Engineer: How does a nanobody hold on to a surface where exposed hydrophobic side chains lie among acidic ones, which are costly to strip of water? That is the problem posed by this largely helical site on bacterial coenzyme PQQ synthesis protein D.

The target sequence is: MPIRKQGIFVQDIGRETLLYSARERVFHVLNATAKFIWELCDGEHSIEDIEQAVRDNFSMTREYDIAGDVQRTLKFFISKGLLEN

The starting nanobody is: QVQLVESGGGLVQPGRSLRLSCAASGYDIGGKYAAWYRQAPGKQRELVASIISADFTNYADSVKGRFTISRDNGKNTVYLQMNSLKPEDTAVYYCNVKGSRYWGQGTQVTVSS

Computed backbone of the complex, before any changes:
């Protein structure tokens, strides 16, 4: 179950969201879907839970590869060191 | 152990309002994903509204402008304010927290003349 690291701060700017890593002093820009996935990385949702929530909450134009979009987003968070192991 | 108790359903006339409550225990809902779903007879369960924060909510198109999801962290409770109710809103309403495994028993809402 994905878990956000401590010390990662969220700030909304217009329609986009910035994640700021205080330790690494970098920002990451998230679209609405990535922000939603980030907020569900709370240790209480499995990957399947996150996929279903995205499927339920976002438009039909993305339904045919929602699992792929979630996995790519989680891999991005992992690659940037944003999630606990 | 997570427990969810929905309440506030009932039989109402079209155009009236109801407020549903989902009281959680064994789980702190503060700042976390919560959602209301509904299931009408013969239909699949569908998302009605979801919330992460006061500024991060989502609504099904059929209820936008009429329903409002909210949370009271002090009472560990999620609410669904349902205004301008229509017969099409008749369903069992379920709250969901902590992914697909934690559902309440549901509360019946019936909108009928």
């Amino acid at each position: 179950m994905p878990i956000r690291k401590q010390g990662i701060f969220v700030q909304d700017i217009g329609r986009e969201t910035l994640l700021y890593s205080a330790r690494e002093r970098v920002f990451h820009v998230l679209n609405a879907t990535a922000k939603f996935i980030w907020e569900l990385c709370d240790g209480e949702h499995s990957i399947e839970d996150i996929e279903q929530a995205v499927r339920d909450n976002f438009s039909m134009t993305r339904e045919y590869d929602i699992a792929g979009d979630v996995q790519r987003t989680l891999k991005f968070f992992i690659s940037k060191g944003l999630l606990e192991n | 152990q997570v427990q969810l108790v929905e309440s506030g359903g009932g039989l109402v006339q079209p155009g009236r309002s109801l407020r549903l409550s989902c009281a959680a225990s064994g789980y702190d809902i503060g700042g976390k994903y919560a959602a209301w779903y509904r299931q009408a007879p013969g239909k699949q369960r569908e998302l009605v509204a979801s919330i992460i924060s006061a500024d991060f909510t989502n609504y099904a198109d059929s209820v936008k402008g009429r329903f409002t999801i909210s949370r009271d962290n002090g009472k560990n409770t999620v609410y669904l304010q349902m205004n301008s109710l229509k017969p099409e809103d008749t369903a069992v309403y379920y709250c969901n927290v902590k992914g697909s495994r934690y559902w309440g028993q549901g509360t019946q809402v019936t909108v009928s003349s």

Analyst: Every structure and binding effect here is computed rather than measured. Numbering is sequential along each chain, not by an antibody scheme. At the start, binder Tyr33, Ile52 and Phe56 gather around target Phe36, while framework residues meet target Asp56 and Asn57. The binder's CDR3 loop reaches target Glu44, His45 and Asp49. Each variant is compared with the template, the best design so far.

Engineer: What does Y27I/S100K, in CDR1 and CDR3, do?

Analyst: It comes out far behind in the prediction. In the template, binder Tyr27 rests against target Glu44, and binder Ser100 hydrogen-bonds to target Asp49. Lysine might seem suited to that acid, but the variant has no reliable pose, so contacts cannot explain the result.

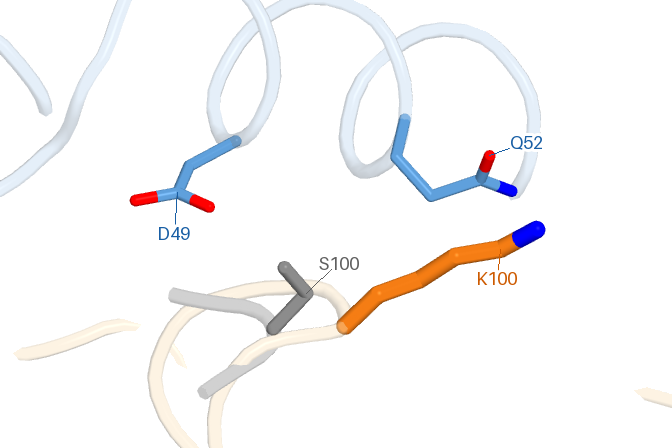
S100K near target Asp49 and Gln52, with the old side chain gray, the new one orange and target residues blue. Only one of the repeated predictions is pictured each time, with dashes for its possible hydrogen bonds; a bond that most other predictions lack is treated as absent in the text.

Engineer: And A54R/G99V, in CDR2 and CDR3?

Analyst: The calculation favors it, and it becomes the template. Binder Val99 keeps glycine's backbone hydrogen bond to target His45 and adds packing against target His45, Asp49 and Ala53. Binder Tyr27 gains a hydrogen bond to target Glu44, and the salt bridge to that acid passes from binder Lys98 to Lys32. Position 54 has no lasting contact before or after, so filling space at 99 is the likelier cause, though neither replacement is tested alone.

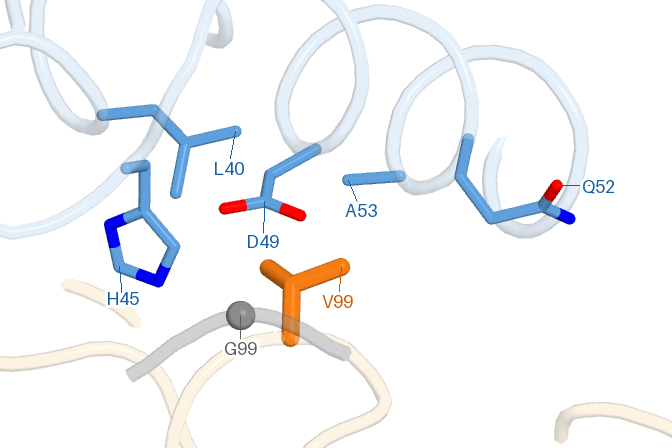
G99V among target His45, Asp49 and Ala53.

Engineer: How does F56E/V99K fare, with new charges in those same loops?

Analyst: It is strongly disfavored by the calculation, and no dependable complex emerges. It removes the binder ring lying against target Lys35 and Phe36, along with the valine beside target His45. Opposite charges are available nearby, but presumably cannot make up for the lost nonpolar packing.

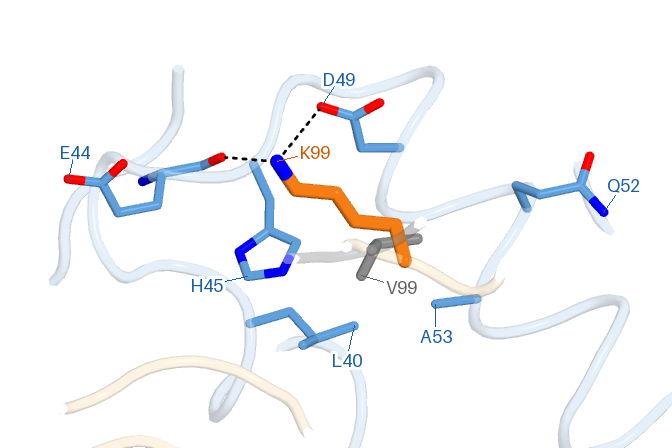
V99K with target Glu44, His45 and Asp49.

Engineer: What about S50V/D55R, both in CDR2?

Analyst: That pair is computed to be unfavorable. Binder Asp55 sits near a like charge, target Asp12, whereas Arg55 lies against target Val10 and makes a backbone hydrogen bond to target Lys35. However, valine cannot keep binder Ser50's hydrogen bond to target Asn57, and binder Tyr33 loses its hold on target Phe36 and Asn57. Those losses seem to outweigh the gains.

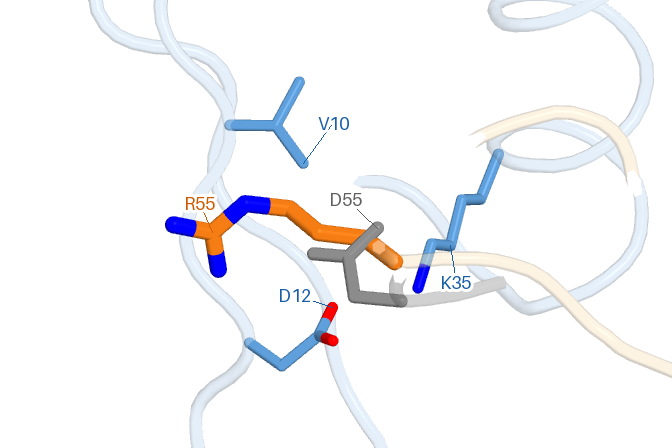
D55R beside target Val10, Asp12 and Lys35.

Engineer: Where does Y33R/D55G, in CDR1 and CDR2, land?

Analyst: Far behind in the prediction, without a trustworthy pose. Glycine removes the charge near target Asp12, but arginine replaces a tyrosine that covers target Phe36 and Leu40 and hydrogen-bonds to target Asn57. A charge on that hydrophobic patch is the more plausible culprit.

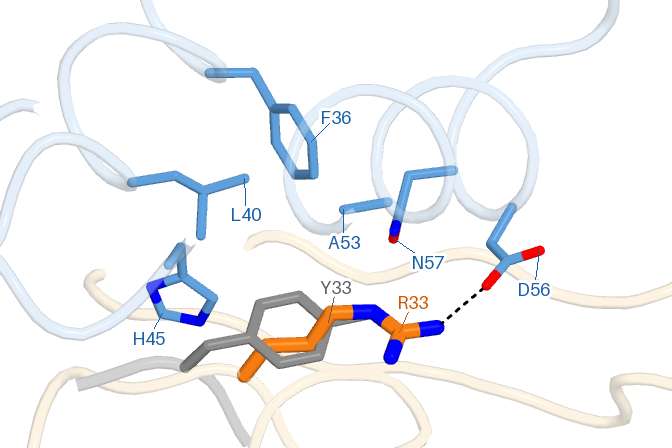
Y33R with target Phe36, Leu40 and Asn57.

Engineer: Suppose CDR2 and CDR3 each take a tyrosine, as F56Y/K98Y.

Analyst: The calculation disfavors that heavily. Binder Tyr56 still lies on target Lys35 and Phe36 and adds a hydrogen bond to the backbone of target Ala32. Binder Tyr98 keeps lysine's contact with target Glu44, bonds to its backbone and reaches target His45. These apparent gains leave the outcome unexplained.

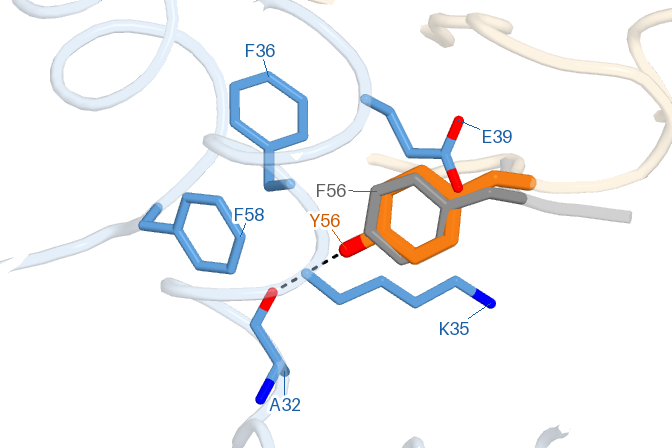
F56Y beside target Ala32, Lys35 and Phe36.

Engineer: What happens with S53G/F56W in CDR2?

Analyst: It comes out about level, so the template stays. Binder Trp56 extends the ring's contacts to target Asn57 and Phe58, and binder Gly53 grazes target Glu39, where serine had no stable partner. Binder Asp55 gains a salt bridge to target Lys35, but binder Leu47 leaves target Asp56. The changes may simply offset each other.

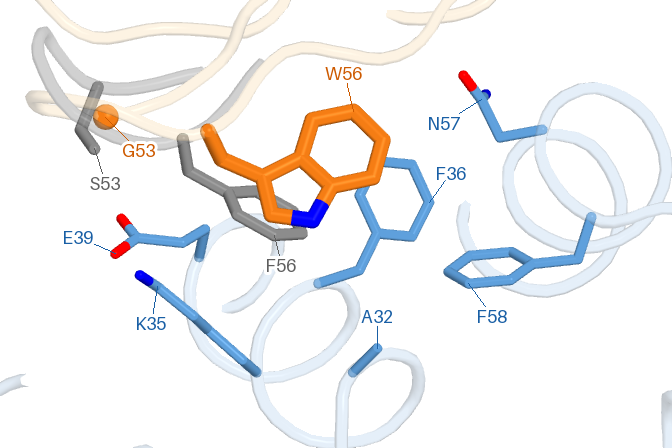
F56W and S53G with target Lys35, Phe36, Glu39 and Phe58.

Engineer: And reversing charges in CDR2 and CDR3, with D55K/K98E?

Analyst: It is computed to be highly unfavorable, and the binder cannot be placed with confidence. Lysine at 55 should relieve repulsion from target Asp12, but binder Lys98 lies against target Glu44, so glutamate there probably sets acid against acid.

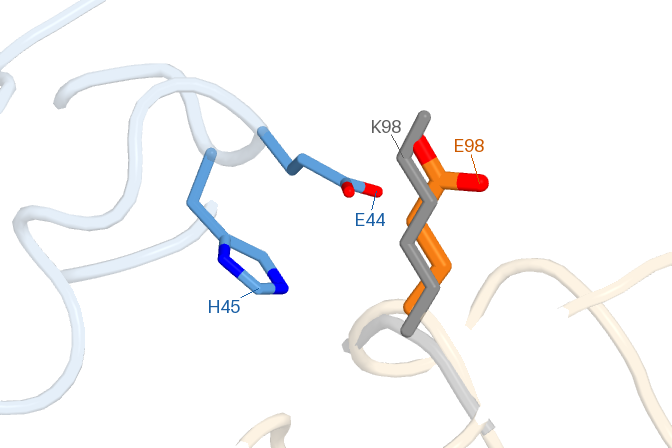
K98E near target Glu44 and His45, with the variant laid onto the template's pose.

Engineer: How about S50D/V99I, in the same loops?

Analyst: This variant falls far behind in the prediction. Binder Ile99 keeps valine's contacts and adds target Leu40, and binder Asp50 still hydrogen-bonds to target Asn57. Yet binder Tyr33 again loses target Phe36 and Asn57, and binder Ile52 loses target Leu40. Keeping a local bond may count for little if the neighbors are disturbed.

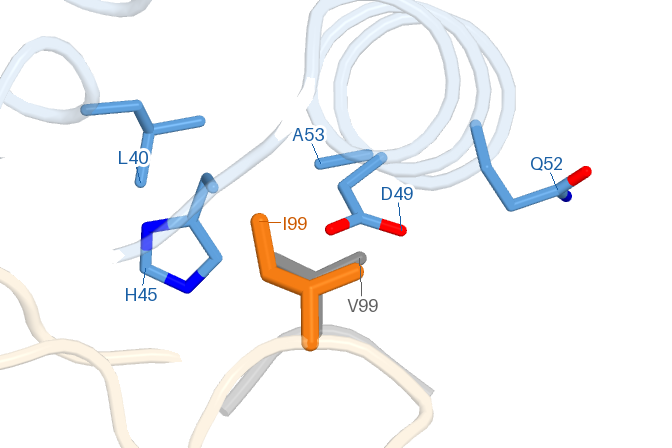
V99I among target Leu40, His45, Asp49 and Ala53.

Engineer: What do adjacent CDR2 tryptophans, D55W/F56W, give?

Analyst: They are disfavored by the calculation. Binder Trp55 removes the charge near target Asp12 but only brushes target Lys35 and Glu39. Binder Trp56 keeps target Phe36 and trades target Lys35 for Phe58. Since F56W also appears in a level variant, suspicion falls on Trp55 or on the combined bulk.

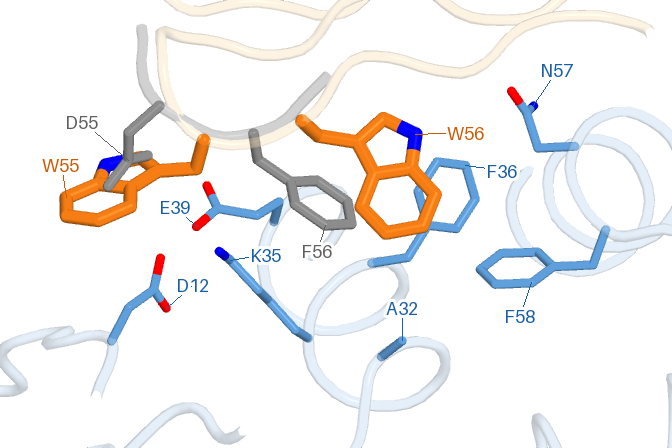
D55W and F56W with target Lys35, Phe36, Glu39 and Phe58.

Engineer: What is the result for S50I/S100Y, in CDR2 and CDR3?

Analyst: It is computed to be very unfavorable. Binder Ser100 only skims target Gln52, while Tyr100 packs and hydrogen-bonds with target Gln52 and Asp56. Binder Ile50 meets target Phe36 but gives up the bond to target Asn57, and binder Tyr33 loses both. Every Ser50 replacement coincides with that Tyr33 loss, suggesting that the small serine lets the ring seat properly.

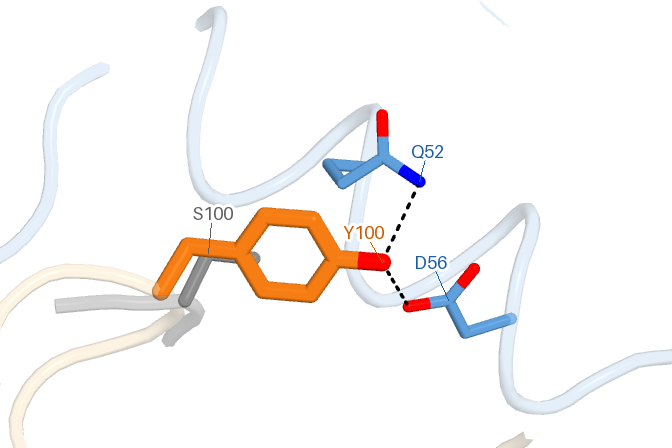
S100Y beside target Gln52 and Asp56.

Engineer: And S53G/K98L, again in CDR2 and CDR3?

Analyst: It comes out ahead in the prediction and becomes the template. Binder Leu98 lies against target Glu44 as lysine did, and binder Gly53 lightly meets target Glu39. Binder Lys32 gains a salt bridge to target Asp42, binder Phe56 reaches target Ala32, and binder Arg101 bonds to the backbone of target Glu44. Leucine may help its neighbors settle, though its effect cannot be separated from glycine's.

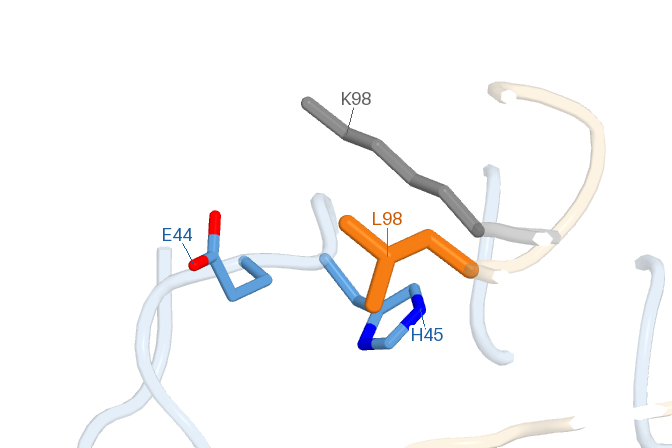
K98L beside target Glu44 and His45.

Engineer: What does the conservative pair Y27F/S100T do in CDR1 and CDR3?

Analyst: The calculation disfavors it. Without its hydroxyl, binder residue 27 loses the hydrogen bond to target Glu44. Binder Thr100 gains one to target Asp49, but binder Lys32 loses its bridge to target Asp42 and binder Leu47 leaves target Asp56. The new bond apparently does not repay those losses.

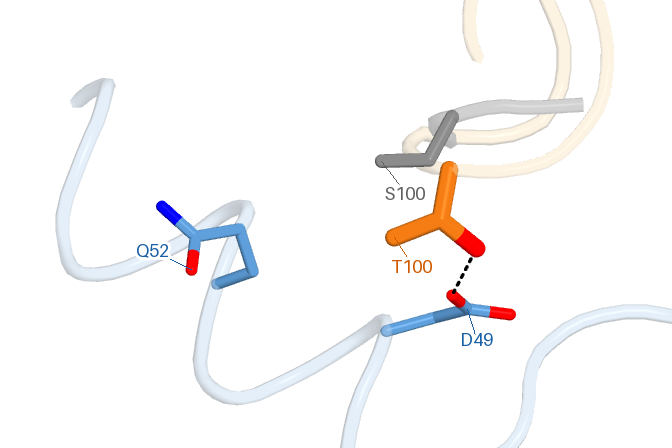
S100T near target Asp49 and Gln52.

Engineer: What if CDR2 loses a ring and CDR3 gains one, as F56A/V99Y?

Analyst: The prediction puts it far behind, with no credible docked arrangement. Alanine is unlikely to cover target Ala32, Lys35 and Phe36 as phenylalanine does, and tyrosine may be too large for valine's niche by target His45 and Ala53. Either could be responsible.

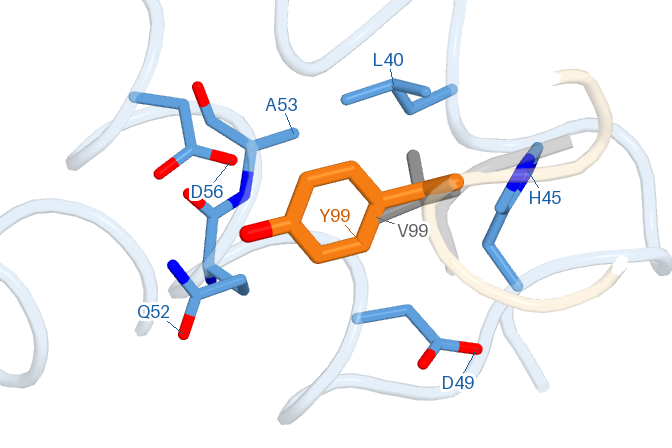
V99Y near target His45, Asp49 and Ala53, with the variant laid onto the template's pose.

Engineer: How does G53T/R101K, in those loops, compare?

Analyst: It is computed to be unfavorable by a wide margin. Binder Thr53, like glycine, hardly meets target Glu39. Binder Arg101 holds target Glu44 by a salt bridge and a bond to its backbone, whereas Lys101 finds no steady partner. Binder Lys32 also loses its bridge to target Asp42. Arginine's branched, hydrogen-bonding tip may matter beyond its charge.

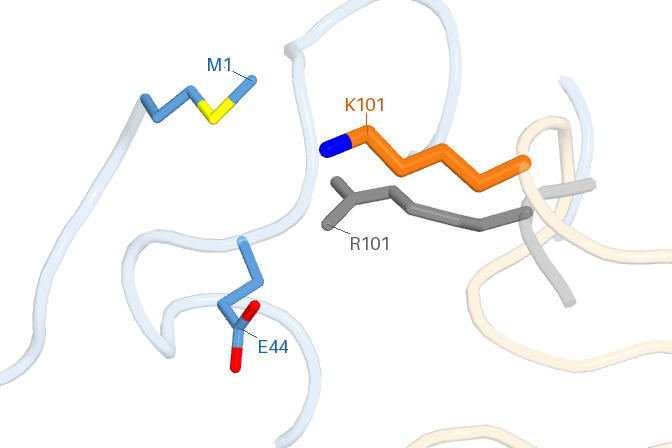
R101K with target Met1 and Glu44.

Engineer: And Y27L/S100D, in CDR1 and CDR3?

Analyst: It is strongly disfavored by the calculation. Binder Leu27 lacks tyrosine's bond to target Glu44. Binder residue 100, formerly grazing target Gln52, now forms a salt bridge with target Arg15, but in a different pose, so that bridge is no simple addition to the old interface.

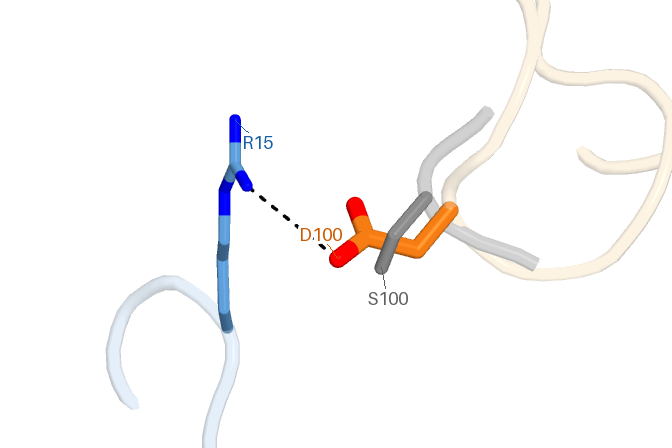
S100D beside target Arg15, with the old binder laid onto the new pose.

Engineer: Which design stands best overall?

Analyst: The one carrying S53G/A54R/K98L/G99V. It comes out far ahead of the start in the prediction, with a confidently modelled interface.

Its sequence is: QVQLVESGGGLVQPGRSLRLSCAASGYDIGGKYAAWYRQAPGKQRELVASIIGRDFTNYADSVKGRFTISRDNGKNTVYLQMNSLKPEDTAVYYCNVLVSRYWGQGTQVTVSS

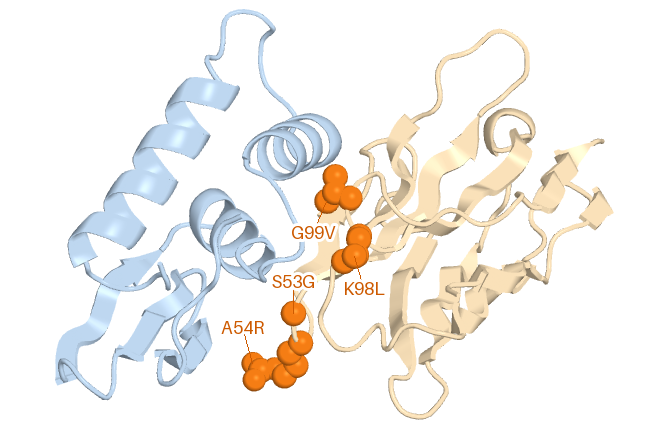
The final complex, with the target pale blue, the binder pale orange and side chains that differ from the start as orange spheres.

Engineer: So what does this target want from a binder?

Analyst: The predictions favor a hydrophobic center with polar partners for the surrounding acids, though paired replacements make each assignment an inference. Binder Tyr33, Ile52 and an aromatic residue at 56 cover the patch around target Phe36, with little Ser50 bonding to target Asn57. Framework Tyr37 and Leu47 meet target Asp56. In CDR3, modest aliphatic side chains are favored: leucine at 98 against target Glu44, and valine at 99 against target His45 and Ala53. Binder Tyr27, Lys32 and Arg101 supply a hydroxyl and positive charges around target Glu44, with Lys32 also reaching target Asp42.

The calculations disfavor variants that put charges at binder positions 33, 56 or 99, place an acid at 98, or replace Tyr27, Ser50, Ser100 or Arg101. Extra contacts from bulkier side chains are no guarantee of better predicted binding, especially when Tyr33 loses its own.